The target was the DNA repair protein RecO from a Verrucomicrobiota bacterium, possibly a single domain of it. The site was a mostly helical surface near the C-terminus, where nonpolar side chains lay among lysines and arginines.

Target sequence: MESTAAILLRKRKFSDTSLIVSWCTDSLGCIQTVAKGARRAKSPFAGKLDLFFEAEIQIARSRRSDLHTLTEVVLRNPFGGIRTNYLRTQVAAYFVELIEICTERDHREPELFALLRRAFTYLDANDPNLRAVTHFETELARITGVHDAKILKSNPAFALGNLFGKLPLTRTPLLKTLASLRLVGRNSVEPTK

Starting sequence of the 63-residue minibinder: SIIYDFLAFLYKKYLEEYVDFFLESEKYVLKGDEKKIMKILEKYQKKSPKLKKIYEEFLKENQ

Modelled complex:
């Protein structure tokens, strides 16, 4: 039995009664867990498993596979402000896509969880701008192996794309939206809440 | 390479102004296709005298 702070990245149907849930964790890297019974009407995880939620999780580690069993979830922070604004949700999803790309090669980076938590804390309270996105990309590049300070300060998206061979497909429309808001003002893109 | 150094400079100072150039060129950055990046830069320089001046000044400072 192992416990860690974690942020929920993805969930998908595993069976009639269960989900597979992907986590960015503080101490175990990015992991996948089966949440047994999560699809039942009386789920032991009811109200605790949704995108972007920060929780304390407990797992039973599998000896035979990389799919572990989720045994307990204590919700710590749902980051509810992210869901009140479509642009915040788009940027949160983009950050998750970047994390997923950067962790495909099974390397565990202890700073990834802290970076993502800081980013979601920001998005919980603030509308993003293009510079907030590039800051996340810079920090992610540094954490994942770009150590040249000149490169980190100057073109983090290029460094990430070069290192991992791809960037999220959502990047282009997102960056165009964010740049447009800066140049023409705020009343043209986002509905007020 | 000098084109990649220019991309880094432009990204730092002028990202919002030239976001379309960066987005169009980024797939060729991933491929290492410097000739295509230069072609795209030349296309955007024709539309923007400011971008052309910025590039020329960058080259002069980085000889």
């Amino acid at each position: 039995m192992e416990s860690t702070a974690a942020i929920l990245l993805r969930k998908r149907k595993f069976s009639d009664t269960s989900l597979i849930v992907s986590w960015c964790t503080d101490s175990l890297g990015c992991i996948q867990t089966v949440a047994k019974g999560a699809r039942r009407a009386k789920s032991p995880f009811a109200g605790k498993l949704d995108l972007f939620f920060e929780a304390e999780i407990q797992i039973a580690r599998s000896r035979r596979s990389d799919l572990h069993t989720l045994t307990e979830v204590v919700l710590r922070n749902p980051f509810g402000g992210i869901r009140t604004n479509y642009l915040r949700t788009q940027v949160a999803a983009y950050f998750v896509e970047l994390i997923e790309i950067c962790t495909e090669r099974d390397h565990r980076e202890p700073e990834l969880f802290a970076l993502l938590r800081r980013a979601f804390t920001y998005l919980d309270a603030n509308d993003p701008n293009l510079r907030a996105v590039t800051h996340f990309e810079t920090e992610l590049a540094r954490i994942t192996g770009v150590h040249d300070a000149k490169i980190l300060k100057s073109n983090p998206a290029f460094a990430l794309g070069n290192l991992f061979g791809k960037l999220p497909l959502t990047r282009t429309p997102l960056l165009k939206t964010l740049a447009s808001l800066r140049l023409v003002g705020r009343n043209s893109v986002e509905p007020t809440k | 390479s000098i084109i990649y150094d220019f991309l880094a400079f432009l990204y730092k100072k002028y990202l919002e102004e030239y976001v379309d150039f960066f987005l169009e060129s980024e797939k060729y950055v991933l491929k290492g296709d410097e000739k295509k990046i230069m072609k795209i830069l030349e296309k955007y320089q024709k539309k923007s005298p400011k971008l052309k001046k910025i590039y020329e000044e960058f080259l002069k400072e980085n000889q």

All structures and binding outcomes here were predictions, unsupported by experimental measurement. Below, residues numbered above 100 belong to the target and all others to the binder. Each trial was compared with the parent sequence, the best design up to that point, and substitutions were carried forward only where stated.

Trial 1 made E16D and L23S in the binder's first helix. E16 had formed salt bridges with R131 and R182, and L23 had packed against T172 and K176. The variant was predicted to be a far worse binder. It had no reliable pose, perhaps because aspartate shortened the charge's reach and serine removed nonpolar surface.

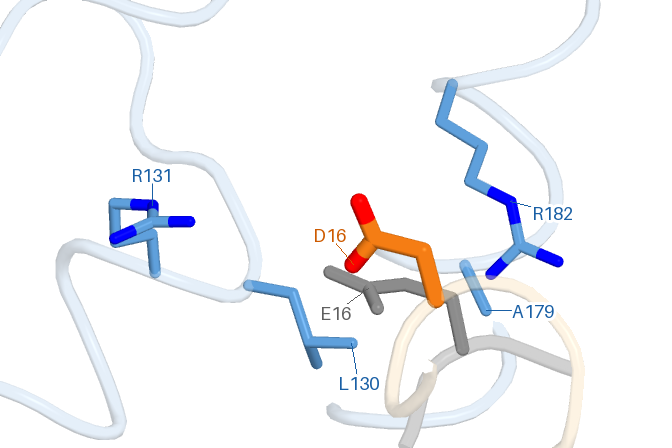
E16D near L130, R131 and R182, with the old side chain gray, the new one orange and target residues blue. Dashes in these pictures mark polar contacts in a single prediction; the text goes by what most predictions agree on, which may be fewer bonds.

Trial 2 combined Y11P and L15E. Y11 had rested against T134, S154, N155 and P156, and L15 against L130. Predicted affinity was much lower, and the binder's placement was uncertain. Proline probably disrupted the helix, while glutamate put a charge against a leucine.

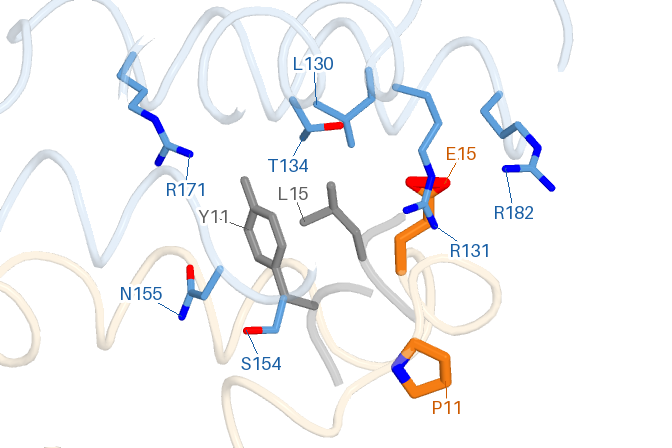
Y11P and L15E on the parent pose, with L130, T134 and S154.

Trial 3 tested Y11H at the same packing site, with K13E at a residue that only grazed R131. The computed effect on binding was about flat. H11 made a backbone hydrogen bond with R131, and E13 remained peripheral. L15 gained contact with R131 and E16 with L183, possibly offsetting the lost E16–R182 salt bridge.

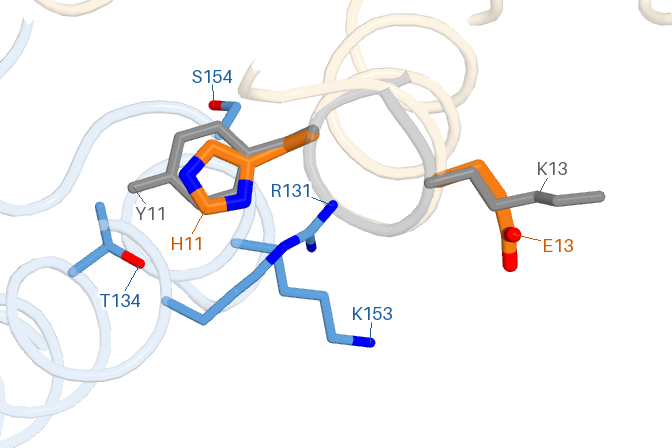
Y11H and K13E near R131, T134 and S154, with the parent overlaid on the new pose.

Trial 4 paired Y11F with L23Q, altering the residues beside P156 and T172, respectively. The model indicated a much poorer binder and gave no dependable pose. Phenylalanine preserved the ring, so the polar glutamine was the likelier cause, although neither was tested alone.

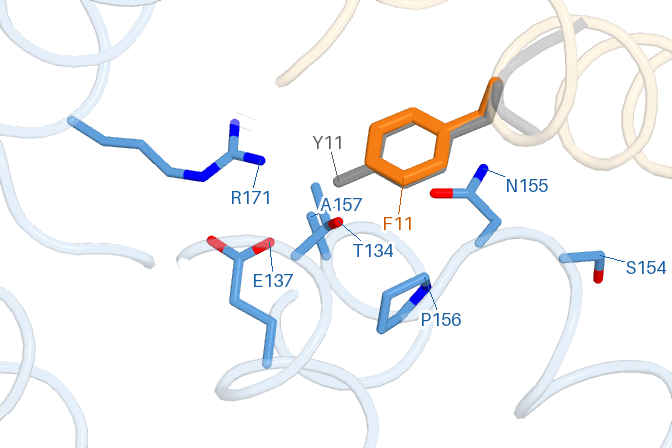
Y11F on the parent pose, with T134, N155 and P156.

Trial 5 introduced L15D at the L130 contact and E26G at a salt bridge with R171. Modelled affinity fell sharply, and no clear binding mode emerged. Placing an acid against leucine, deleting an ion pair and loosening the helix with glycine could all have contributed.

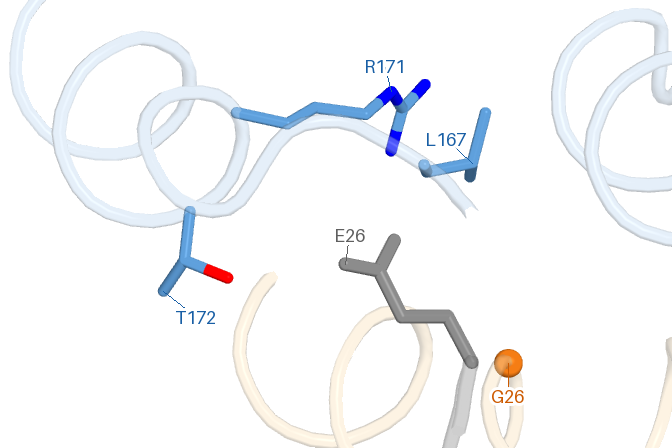
E26G near L167, R171 and T172.

Trial 6 made E16R and L23V, changing the partner of R131 and R182 and the leucine against T172 and K176. The computed result was negative for binding. The pose was unreliable; arginine presumably repelled its basic neighbors, and valine offered less reach than leucine.

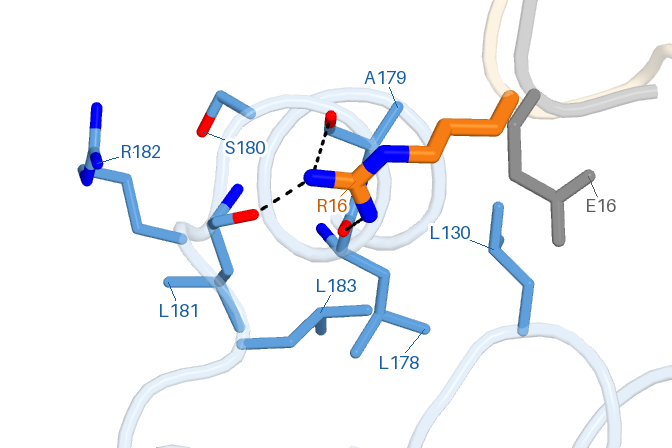
E16R near L130, R182 and L183.

Trial 7 placed L30P and G32Y in the loop after the first helix. L30 had touched N162, whereas G32 had no lasting contact. The variant was predicted to be a far better binder and became the parent sequence. P30 kept the N162 contact, while Y32 hydrogen-bonded to D148 and packed against I151. Y11 also gained a hydrogen bond to T134. Tyrosine probably extended the interface and proline may have stiffened the loop, but their contributions were not separated.

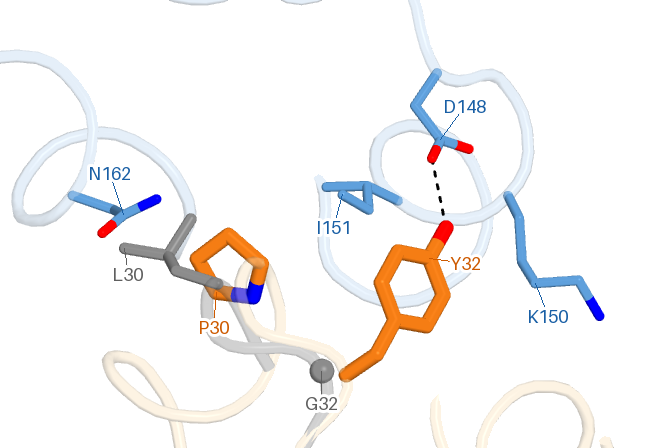
L30P and G32Y near D148, I151 and N162, with the parent overlaid on the new pose.

Trial 8 combined Y4E and D20R. Y4 had lain against K150, and D20 had formed a salt bridge with K176. Expected affinity was far lower, with no trustworthy pose. Glutamate gave up the ring's packing surface, and arginine likely turned an attraction into repulsion.

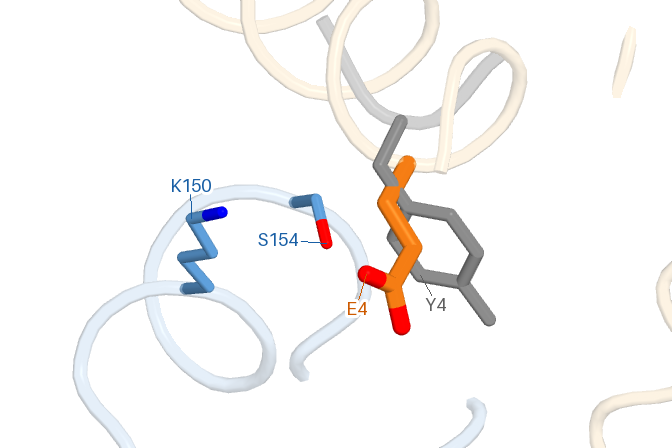
Y4E near K150 and S154.

Trial 9 tested Y11M and D20Y. Y11 had contacted R131, T134 and P156, and D20 had paired with K176. The calculation was strongly negative for binding and left the placement unresolved. Losing the ring, the salt bridge or both offered a plausible explanation.

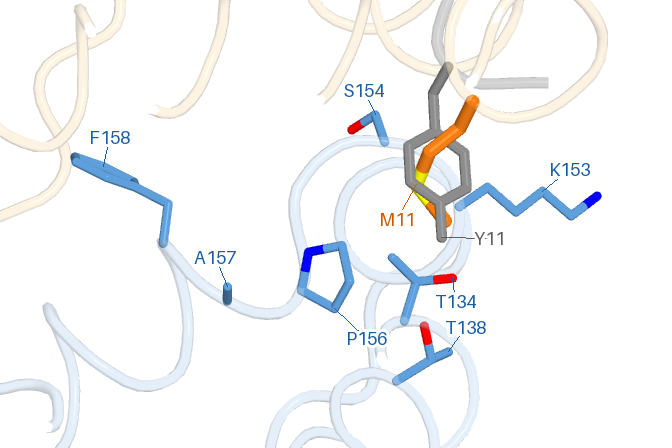
Y11M near T134, S154 and P156.

Trial 10 made A8E, where alanine had touched S154, and E26D, where glutamate had contacted F158 and R171. The prediction was for a much worse binder. E8 packed against K153 and S154, and D26 kept the R171 salt bridge while adding a hydrogen bond to N155. However, Y32 lost D148 and I151, suggesting that the new contacts came at the loop's expense.

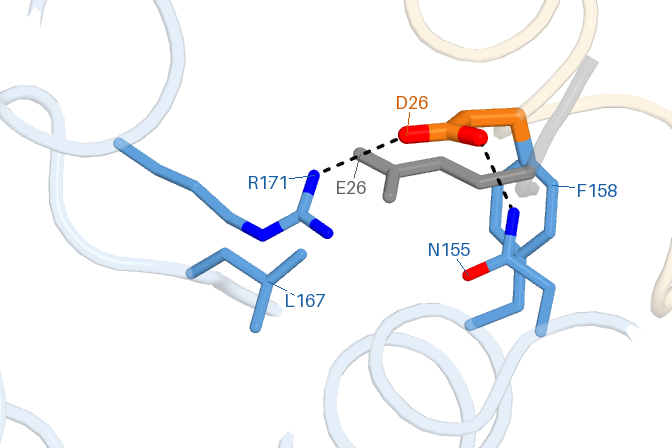
E26D near N155, F158 and R171.

Trial 11 introduced L7Y and F22M, at residues that had packed against S154 and F158, respectively. Computed affinity was much lower, and the complex was poorly defined. Methionine may have been an inadequate replacement for ring-to-ring packing with F158.

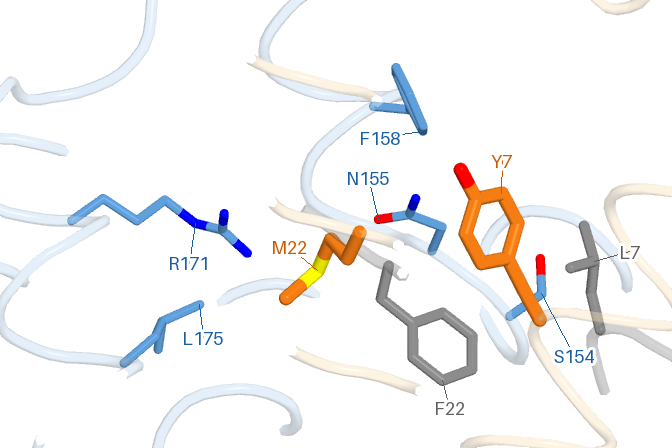
L7Y and F22M near S154, N155 and F158.

Trial 12 paired Y4F, at the K150 contact, with V19A, where valine had sat among L130, L175 and A179. The modelled effect on binding was strongly negative. F4 only brushed K150 and S154, and A19 scarcely reached A179. Alanine was probably too small to fill this hydrophobic patch, though the missing tyrosine hydroxyl may also have mattered.

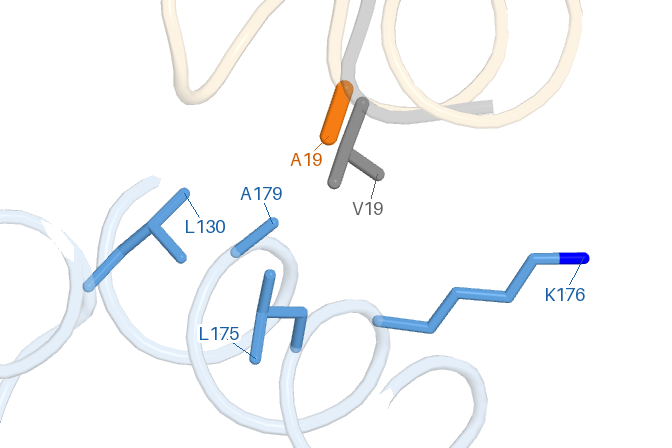
V19A near L130, L175 and A179.

Trial 13 made S1D and E17L. S1 had grazed K150, and E17 had rested against L183. The variant was expected to be a far poorer binder. No credible pose was obtained, and these peripheral contacts did not explain the result.

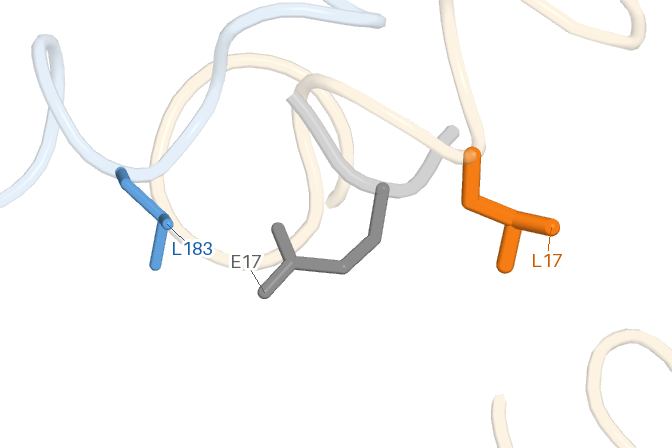
E17L near L183.

Trial 14 combined Y11I and L23V. Y11 had hydrogen-bonded to T134 and packed against P156, while L23 had spanned T172, L175 and K176. Predicted affinity dropped steeply. I11 kept the backbone bond to R131 and touched S154 but lost T134 and P156, and V23 reached only T172. Both β-branched side chains apparently covered too little of the target.

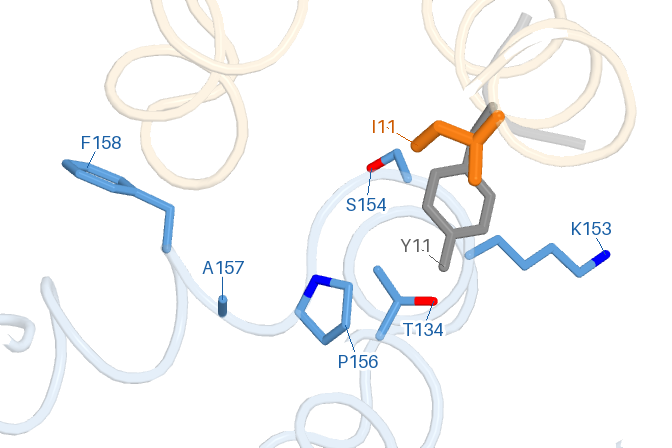
Y11I near T134, S154 and P156.

Trial 15 tested L7Y, at the S154 contact, with Y11F, at the T134 and P156 contacts. The computed outcome was positive for binding, and the variant became the parent sequence. Y7 packed against A157, F11 lay against T134 and P156 with its backbone bond to R131 intact, and P30 gained G161. The hydroxyl at position 11 thus appeared dispensable. Both substitutions had appeared in poorer variants, which implicated their earlier partners, L23Q and F22M, although the parent had since changed.

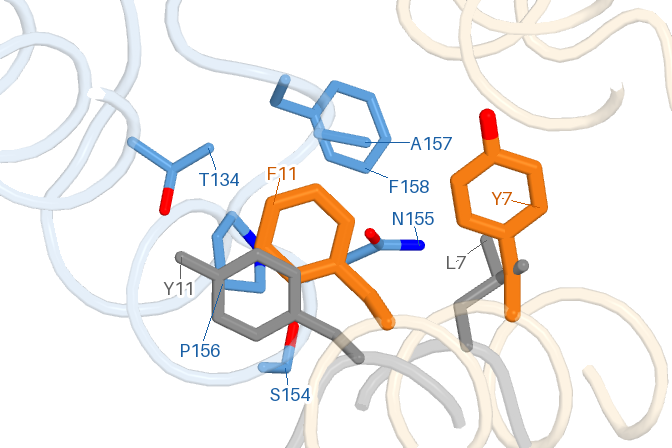
L7Y and Y11F near T134, P156 and A157.

Trial 16 introduced L23F at the T172 and K176 contacts and E26W at the R171 salt bridge. The model pointed to a far worse binder, without a settled pose. The larger rings may have crowded the interface, and tryptophan could not supply the negative charge.

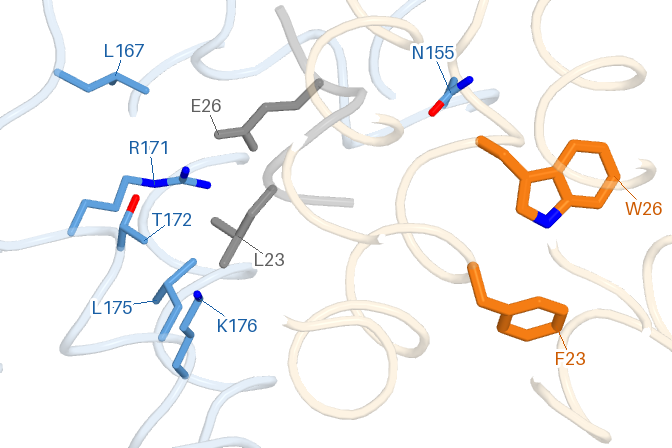
L23F and E26W on the parent pose, with R171, T172 and K176.

Trial 17 made I3L and K12E. I3 had no persistent target contact, and K12 had a backbone hydrogen bond with R131. Predicted affinity was higher, and the variant became the parent sequence. L3 stayed clear of the target, and E12 kept the backbone bond. The pose shifted: Y4 hydrogen-bonded to the K150 backbone and Y7 to N155, while Y7 lost A157 and E16 lost A179 and L183. A negative charge may have suited the surroundings of R131, but E12 formed no salt bridge and its effect was not isolated.

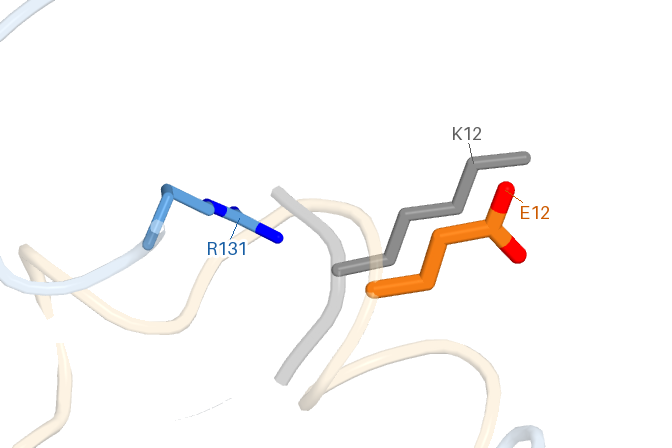
K12E near R131.

Trial 18 combined Y7V and E16W. Y7 had engaged N155 and F158, and E16 had formed a salt bridge with R131. The computed effect was strongly negative for binding, and the pose became uncertain. Valine lacked the ring and hydroxyl, and tryptophan the charge, that had probably supported those contacts.

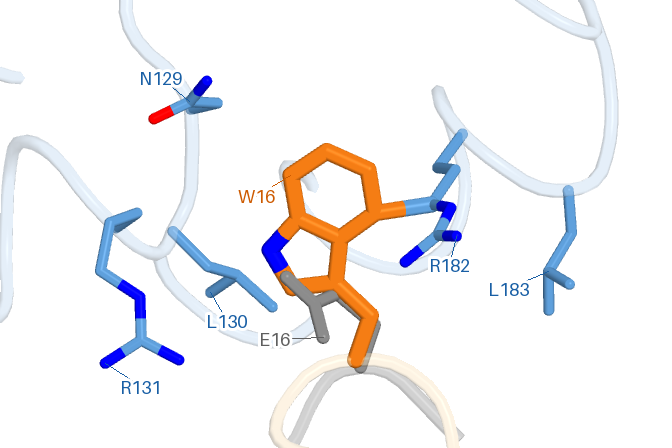
E16W near L130, R131 and R182.

The best design came from trial 17 and carried I3L, L7Y, Y11F, K12E, L30P and G32Y. It was predicted to bind far better than the starting design, with a confidently modelled interface.

Final sequence: SILYDFYAFLFEKYLEEYVDFFLESEKYVPKYDEKKIMKILEKYQKKSPKLKKIYEEFLKENQ

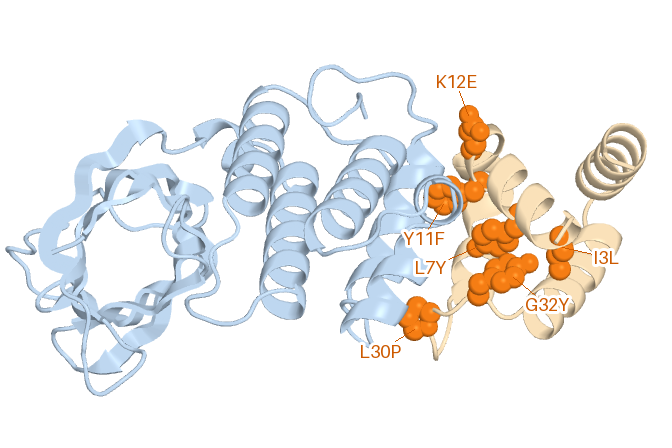
The final complex, with the target pale blue, the binder pale orange and side chains differing from the start as orange spheres.

The predictions favored a helix with a nonpolar core of contacts: L15 against L130, V19 against L175 and A179, and L23 across T172, L175 and K176. Position 11 did best with a ring against T134 and P156, and tyrosines at 4 and 7 combined packing with hydrogen bonds to K150 and N155. Acidic residues suited the basic edges, with E16 at R131, E26 at R171 and, earlier in the series, D20 at K176. Beyond the helix, P30 finally rested against G161 and L167, while Y32 and I37 packed against F158.

Because substitutions were tested in pairs, these preferences remained inferences. The predictions argued against acids at 15, alanine at 19, proline or non-aromatic replacements at 11, smaller, polar or bulkier residues at 23, and shortening, removing or reversing the acidic side chains that faced the target's arginines and lysines.